The surface in question belongs to an XRE family transcriptional regulator from Eubacteriales. It is a patch of helices and connecting loops, where nonpolar side chains lie among polar and charged ones. The binder is a 119-residue nanobody with three variable loops, CDR1, CDR2 and CDR3.

The target sequence: MRQYIRYYPRLRDMREDHDLTQTQIAEVLGTVQTQYSKYEQGIQEIPFHHVITLAKLYNISLDYLAGLIDEERPLYRDAHKKR

The starting nanobody: QVQLQESGGGLVQAGGSLRLSCAASGSDRIPHNMGWYRQAPGKLRELVAAIDSDGYPNYADSVKGRFTISRDNAKNTVYLQMNSLKAEDTAVYYCNAIVILRGRIDNYWGQGTQVTVSS

Predicted complex (target, then binder):
């Protein structure tokens, strides 16, 4: 699968794991559902600044989102423990 | 709780201009995304323009070249400059702000401001 850089299955996996719709993600990215759907399907490659936004939203490393590692690593270190 | 206060709507002749403003208050964080949606009678609400905290804009095709979105992060305020207005631009315009917290989206909407373009 890693030879298919245009397709990033973890975009869909993370969205579904957080119980979010494509419309909700599109609003976060400032675009429309049909455009976000093209990103998830691999029809159009997602801009990198959107990937950064989603990493912040999901609190997940870019390495995991890109498929470079299989371990879910948080982007932020235990911020909730400060509360 | 974020509160959005919209201003700048009104009645304008076709070919004219209006500038909408929307100030966000009550948040400790700069909204990740701010923007404008519109809804005309009998139609679904549609995206007009959005701008992220880095100033990256996105526009609906129907407004490209006529509308300009901008943002003042110090004031948590988004602006929509609407030029060359057409009757088709008549709608209620809603401000939107997205605040991202770890694992959560907080999505806020304004009450709407009427824009009416007369021929």
């Amino acid at each position: 699968m890693r030879q298919y850089i245009r397709y990033y299955p973890r975009l869909r996996d993370m969205r579904e794991d957080h119980d979010l719709t494509q419309t909700q993600i599109a609003e976060v990215l400032g675009t429309v559902q049909t455009q976000y759907s093209k990103y998830e399907q691999g029809i159009q490659e997602i801009p990198f600044h959107h990937v950064i936004t989603l990493a912040k939203l999901y609190n997940i490393s870019l390495d995991y989102l890109a498929g470079l590692i299989d371990e879910e690593r948080p982007l932020y270190r235990d911020a909730h423990k400060k509360r | 709780q974020v509160q959005l206060q919209e201003s700048g709507g009104g009645l304008v002749q076709a070919g004219g201009s209006l500038r909408l403003s929307c100030a966000a208050s009550g948040s400790d964080r700069i909204p990740h995304n701010m923007g404008w949606y519109r809804q005309a009678p009998g139609k679904l609400r549609e995206l007009v323009a959005a701008i992220d905290s880095d100033g990256y804009p996105n526009y609906a095709d129907s407004v490209k070249g006529r509308f300009t979105i901008s943002r003042d992060n110090a004031k948590n305020t988004v602006y929509l400059q609407m030029n060359s207005l057409k009757a088709e631009d008549t709608a209620v315009y809603y401000c939107n702000a997205i605040v991202i917290l770890r694992g959560r989206i907080d999505n806020y909407w304004g009450q709407g401001t009427q824009v009416t373009v007369s021929s």

Residues are numbered sequentially along each chain, not by an antibody scheme. Every structure and binding outcome here comes from prediction, not measurement. Each variant is made from the best design so far, the parent, and compared with it. The starting nanobody has no reliably predicted position on the target, so its contacts are unknown.

## Valine in CDR3

Could I105V weaken the interaction? Yes, it is predicted to. Valine keeps isoleucine's branching and is one carbon shorter. Neither design docks convincingly, so contacts cannot explain the loss, and Ile105 stays.

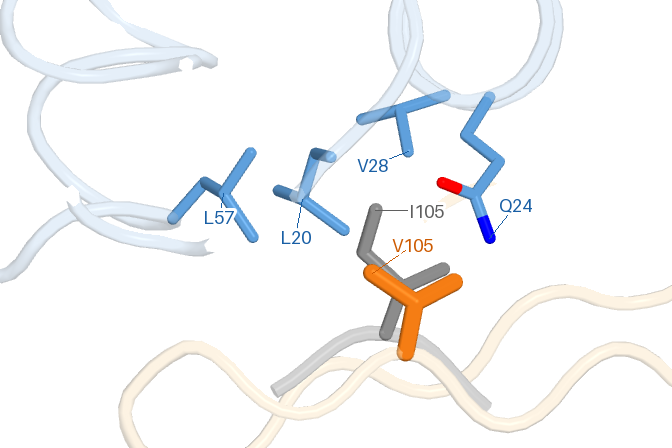
I105V, with the old side chain gray, the new one orange, and target Leu20, Gln24, Val28 and Leu57 blue. In every panel, a dashed line is a polar contact in that particular model; the text counts only contacts that most of the models share.

## Leucine and arginine

How does Y56L+I105R alter the interaction? The modelled interaction is diminished. CDR2 loses an aromatic ring while CDR3 trades a nonpolar side chain for a positive charge. With no dependable pose and both changes made together, neither can be blamed, and the pair is dropped.

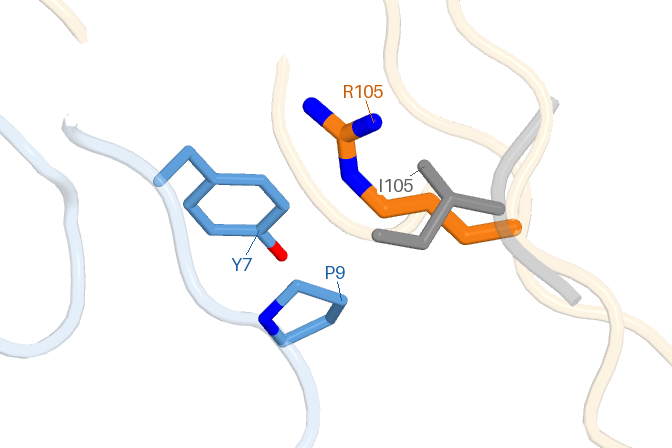
I105R with target Tyr7 and Pro9, the old binder laid onto the new pose.

## Replacing two charges

Which binds more tightly, D52L+R102F or the parent? Neither; they look equivalent in the prediction. A CDR2 acid and a CDR3 base both become hydrophobic, but the greasier loops still find no settled position. The parent stands.

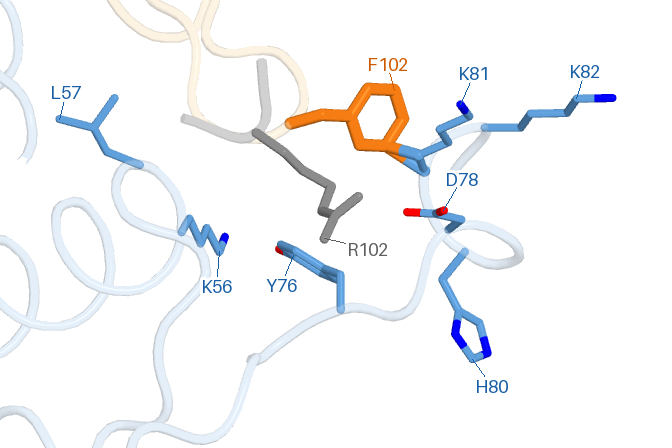
R102F among target residues including Lys56, Leu57, Tyr76 and Asp78.

## Threonine in CDR2

Does D52T send binding up, down or nowhere? Down, by the prediction. Threonine replaces a negative charge with a neutral, branched side chain bearing a hydroxyl. There are no trustworthy contacts to say why that hurts, and Asp52 is retained.

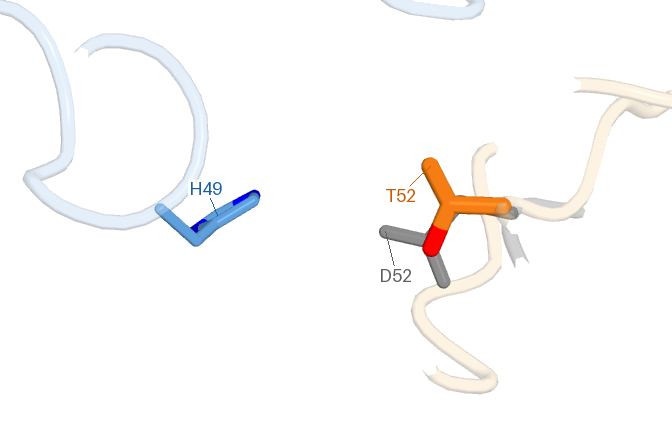
D52T with target His49.

## More bulk in CDR2

Does A50L+Y56W lose affinity? Yes, predicted affinity is lost. Both swaps enlarge CDR2 side chains, turning a methyl into a branched chain and a single ring into a fused pair. Placement remains uncertain, the cause is unresolved, and neither is kept.

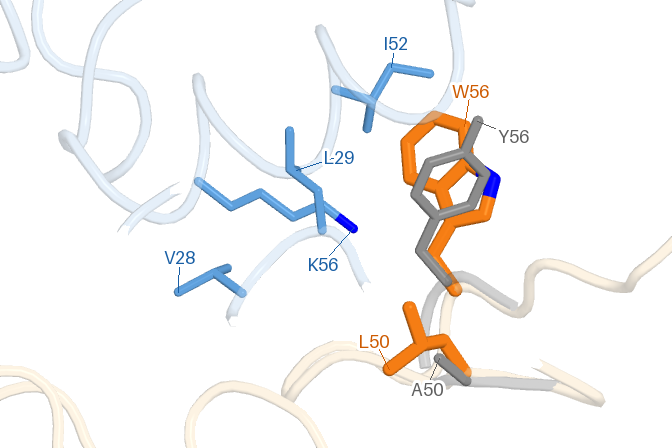
A50L+Y56W with target Val28, Leu29, Ile52 and Lys56, the old binder laid onto the new pose.

## Lysine in CDR3

Could N107K weaken the interaction? Unlikely; binding is expected to stay similar. A short neutral amide becomes a long, positively charged side chain, without giving the nanobody a clear place to sit. Asn107 stays.

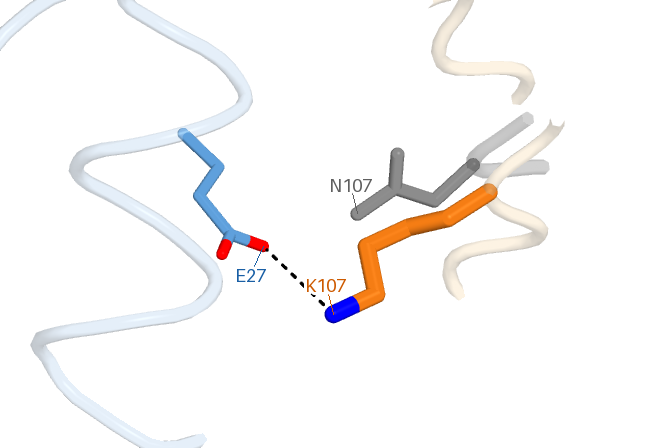
N107K with target Glu27.

## Tryptophan at position 100

What does I100W do to the interaction? It leaves the computed interaction about the same. Tryptophan adds much bulk to CDR3, but a tie between two uncertainly docked designs does not show that the interface has room for it. The parent keeps Ile100.

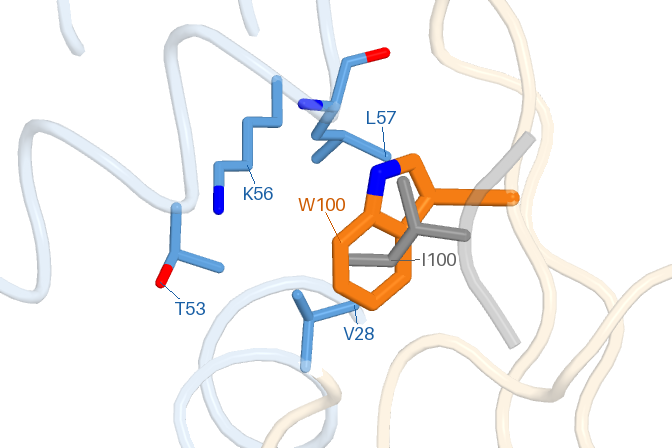
I100W with target Val28, Thr53, Lys56 and Leu57.

## A side chain at position 103

Which holds the target more tightly, G103V or the parent? The parent is predicted to, so Gly103 stays. Glycine allows backbone shapes that valine resists, and CDR3 may need that freedom, though neither design offers a pose firm enough to check.

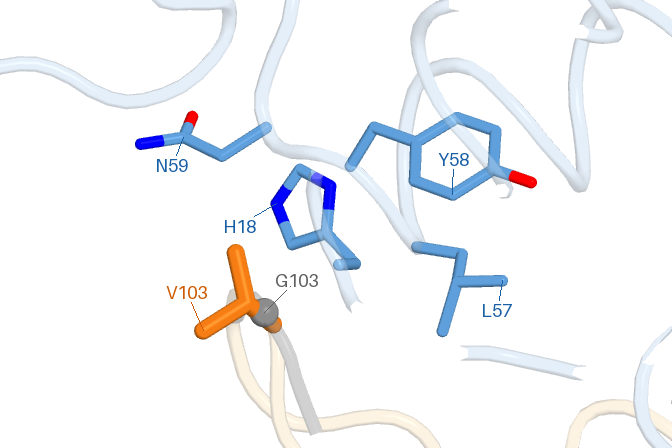
G103V with target His18, Leu57, Tyr58 and Asn59.

## Glutamine and aspartate

Is binding up, down or flat with H32Q+I100D? Down in the model. CDR1 exchanges a ring for an amide, and a hydrophobic CDR3 position becomes acidic. Burying a charge is generally costly, but no reliable pose shows that happening here. The parent is unchanged.

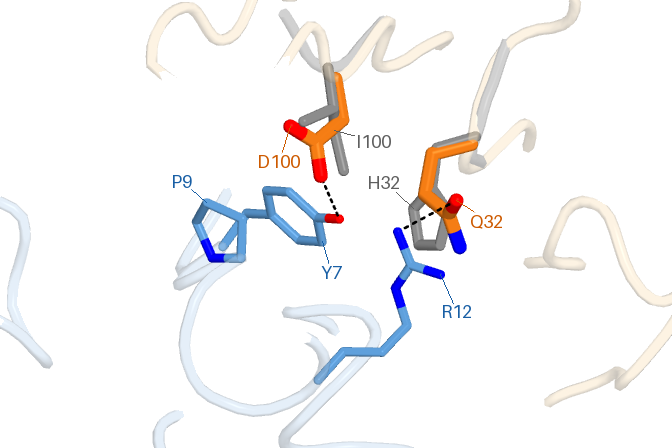
H32Q+I100D with target Tyr7, Pro9 and Arg12, the old binder laid onto the new pose.

## Leucine and methionine

Does A50L+Y56M give up affinity? Yes, computed affinity falls, and the pair is discarded. Flexible methionine replaces the CDR2 tyrosine, and docking stays unresolved. Both variants containing A50L have lost, but both also remove the binder's Tyr56, so the leucine alone cannot be faulted.

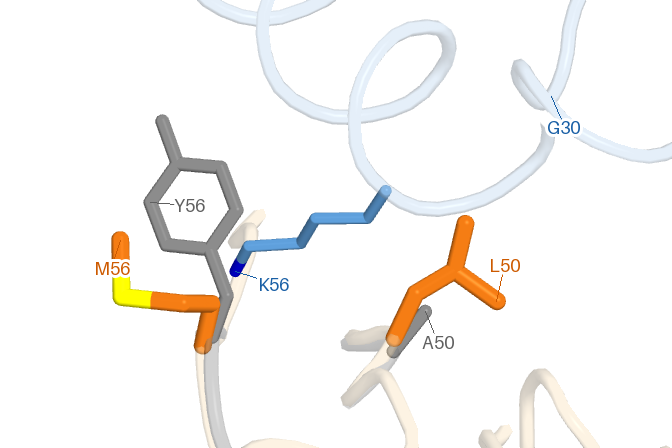
A50L+Y56M with target Gly30 and Lys56, the old binder laid onto the new pose.

## A pair of lysines

Could Y56K+R102K weaken the interaction? Yes, the prediction says it likely does. The CDR3 swap preserves a positive charge, while the CDR2 swap puts one in place of a ring. No credible contacts separate their effects, and the starting design remains the parent.

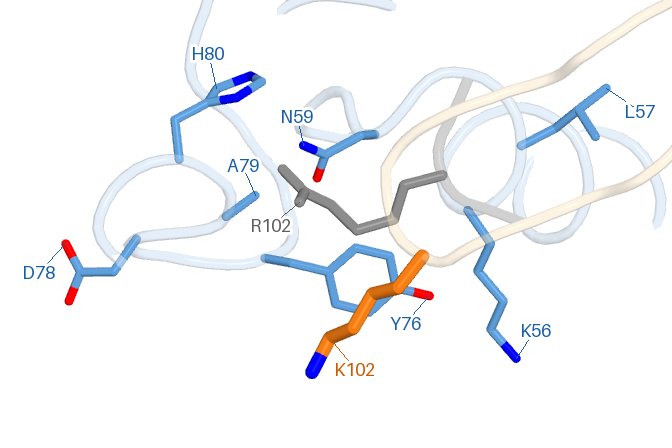
R102K among target residues including Lys56, Leu57, Asn59 and Tyr76.

## Methionine and threonine

How does N33M+P57T change the interaction? The predicted interaction is enhanced, and the nanobody now takes a pose clear enough to read. Its Met33, in CDR1, rests against target Leu29 and Gly30, where a helix gives way to a loop. Thr57, in CDR2, makes no consistent contact with the target.

Methionine's flexible, nonpolar chain plausibly suits a leucine and the exposed backbone of a glycine better than asparagine's amide does. Removing proline could also free CDR2 to change shape, so the credit belongs to the pair. This variant becomes the parent.

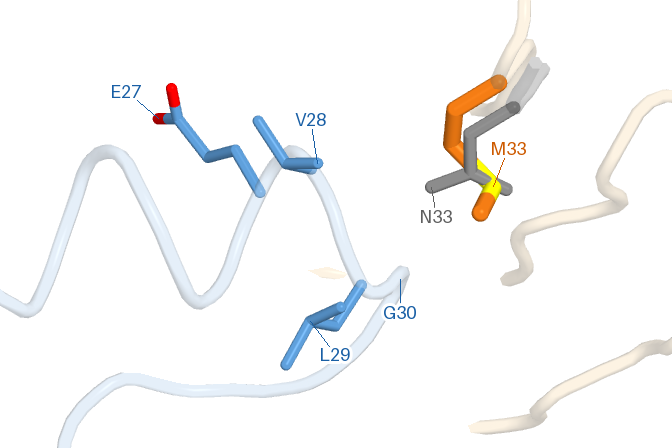
N33M with target Glu27, Val28, Leu29 and Gly30.

## Glutamate and tyrosine

Between Y56E+I100Y and the parent, which binds more tightly? The parent, by a wide predicted margin. In the parent, Tyr56 lies against target His49, and Ile100 against target Val28 and Leu57. The variant no longer has a dependable pose.

Losing the ring beside the histidine could matter, as could forcing a larger side chain against the valine and leucine. This comparison cannot tell them apart, and neither swap is carried forward.

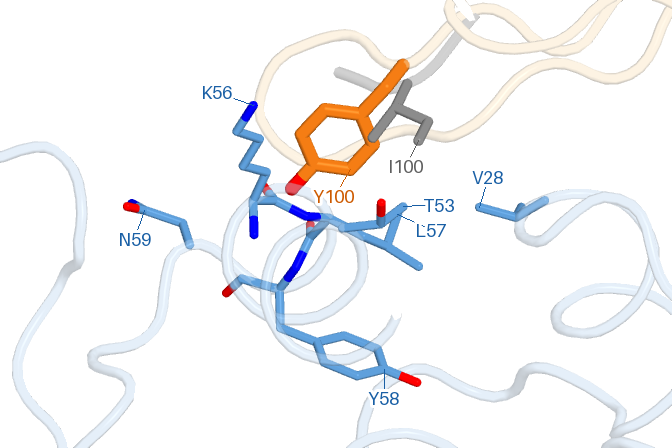
I100Y with target residues including Val28, Thr53, Lys56 and Leu57, the variant laid onto the earlier design's pose.

## Serine in CDR3

Up, down or flat: where does L101S take binding? Sharply down in the prediction. The parent's Leu101 has no persistent contact with the target, yet with small, polar serine there, the nanobody loses its defined placement.

Direct contacts do not explain this. The leucine may help hold CDR3 in shape, positioning its neighbors for binding. It stays in the parent.

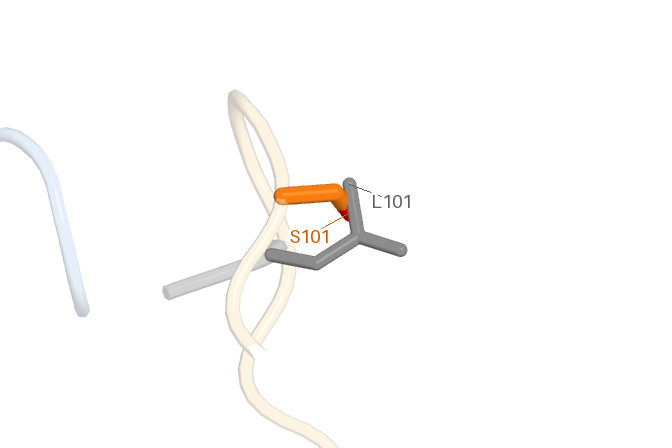
L101S, with no target residue close enough to be drawn.

## Phenylalanine and proline

Does V99F+R102P lose affinity? No, it gains predicted affinity and becomes the parent. The binder's Arg102 only grazes target Leu57, Asn59 and Tyr76, whereas Pro102 settles against Asn59 and Tyr76, both loop residues. Position 99 makes no lasting target contact as either valine or phenylalanine.

Proline stiffens a loop, and its ring often fits well against aromatic side chains such as tyrosine. That is a reasonable reading of the gain, but Phe99 could contribute from within the nanobody, and neither swap is tested alone.

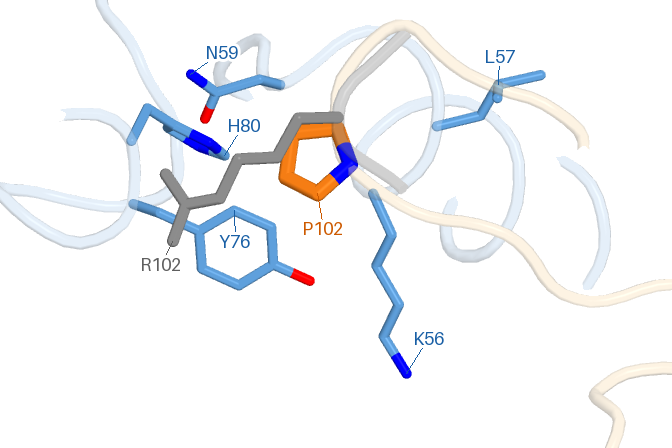
R102P with target Lys56, Leu57, Asn59, Tyr76 and His80.

## Serine and glutamine

Could H32S+P102Q weaken the interaction? Yes, it is expected to weaken it greatly. The parent's His32 donates a hydrogen bond to the backbone of target Val28 and leans on Val28 and Thr53. The shorter Ser32 keeps none of this. In CDR3, Gln102 still meets target Tyr76 but lacks proline's contact with Asn59.

Both loops give up packing, and CDR3 probably loses rigidity too. Either swap could drive the loss, so the parent keeps His32 and Pro102.

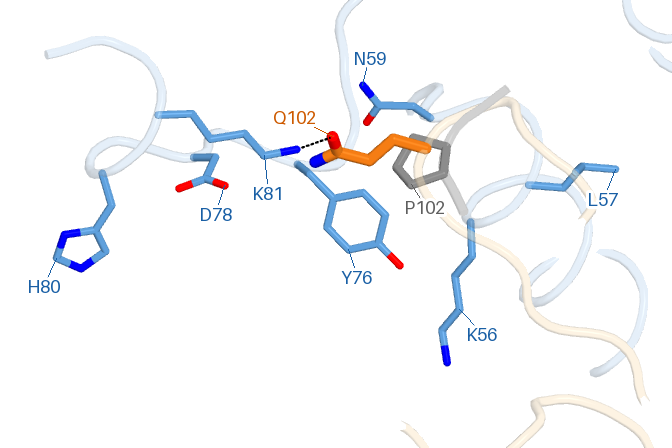
P102Q among target residues including Leu57, Asn59 and Tyr76.

## Tyrosine at position 100

How does I100Y alone alter the interaction? The modelled interaction is greatly diminished. Like Ile100, the binder's Tyr100 touches target Val28 and Leu57, and it also reaches Thr53 and Lys56. Elsewhere, however, binder His32 loses its packing against target Thr53, and binder Pro102 parts from target Tyr76.

The tyrosine seems to make room for itself at the expense of other contacts. The earlier tie with tryptophan came before there was a defined fit to disturb, so it says little about the space here. Ile100 stays.

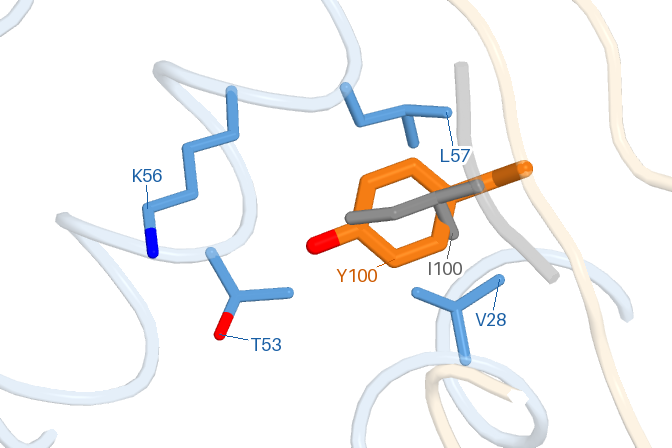
I100Y with target Val28, Thr53, Lys56 and Leu57.

## Tyrosine at position 105

Which binds more tightly, I105Y or the parent? The I105Y variant is predicted to, and it is kept. Tyr105 covers the same target residues as the isoleucine: Leu20, Val28 and Leu57. The differences lie elsewhere. Binder Ile100 now also meets target Lys56, and the backbone of binder Arg104 forms a hydrogen bond with that of target Leu57. Binder His32 gives up its hydrogen bond to target Val28.

A broad ring may cover this hydrophobic patch in a way that seats CDR3 better, outweighing the lost bond. That fits the poorer showing of valine here, and of arginine in a paired swap, although both were tried in the starting design.

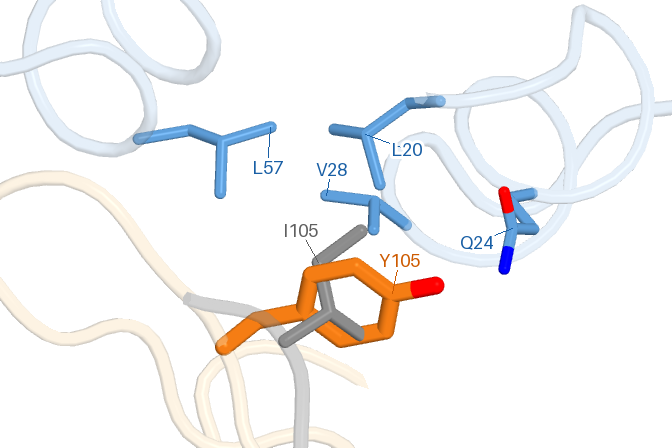
I105Y with target Leu20, Gln24, Val28 and Leu57.

## What this target wants

The best design carries N33M+P57T+V99F+R102P+I105Y. It is predicted to bind far better than the start, though confidence in its interface is only moderate.

Its sequence: QVQLQESGGGLVQAGGSLRLSCAASGSDRIPHMMGWYRQAPGKLRELVAAIDSDGYTNYADSVKGRFTISRDNAKNTVYLQMNSLKAEDTAVYYCNAIFILPGRYDNYWGQGTQVTVSS

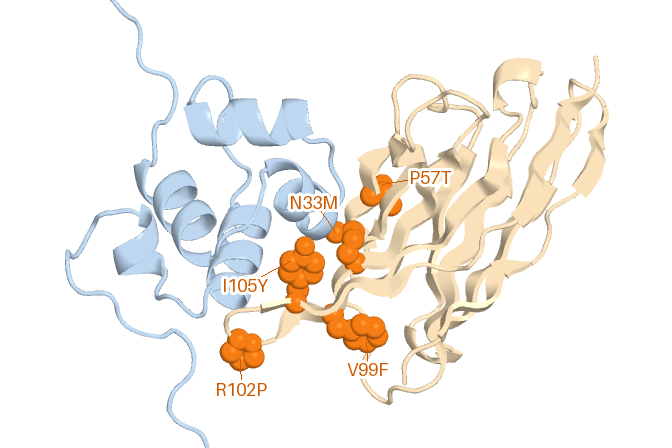
The whole final complex, with the target pale blue, the binder pale orange, and side chains that differ from the start as orange spheres.

The predictions favor well-fitted hydrophobic cover over the target's Leu20, Val28 and Leu57. CDR3 supplies it with an aromatic Tyr105 and a compact, branched Ile100. Between them, Pro102 lies against target Asn59 and Tyr76, while the backbones of Gly103 and Arg104 hydrogen-bond to that of target Leu57. In CDR1, the favored design has flexible, nonpolar Met33 over target Leu29 and Gly30, and the ring of His32 against target Thr53. The evidence for positions 32, 33 and 102 comes only from paired swaps.

Other contacts surround this center. Target Glu27 forms a salt bridge with framework Arg45 and a hydrogen bond with binder Asn107, and binder Ile98 lies across target Glu27 and Val28. The binder's Leu47, Ala50 and Asn58 meet the target loop from Gly30 to Val32, and its Tyr56 rests on target His49.

The predictions argue against tyrosine at binder position 100, valine at 103 or 105, and threonine at 52. Every variant that replaces Tyr56 also fares worse, though always alongside another swap. They also warn against judging a side chain by its own contacts: Tyr100 reaches more of the target while the design suffers, and Leu101 has no steady hold on the target yet is very costly to replace with serine.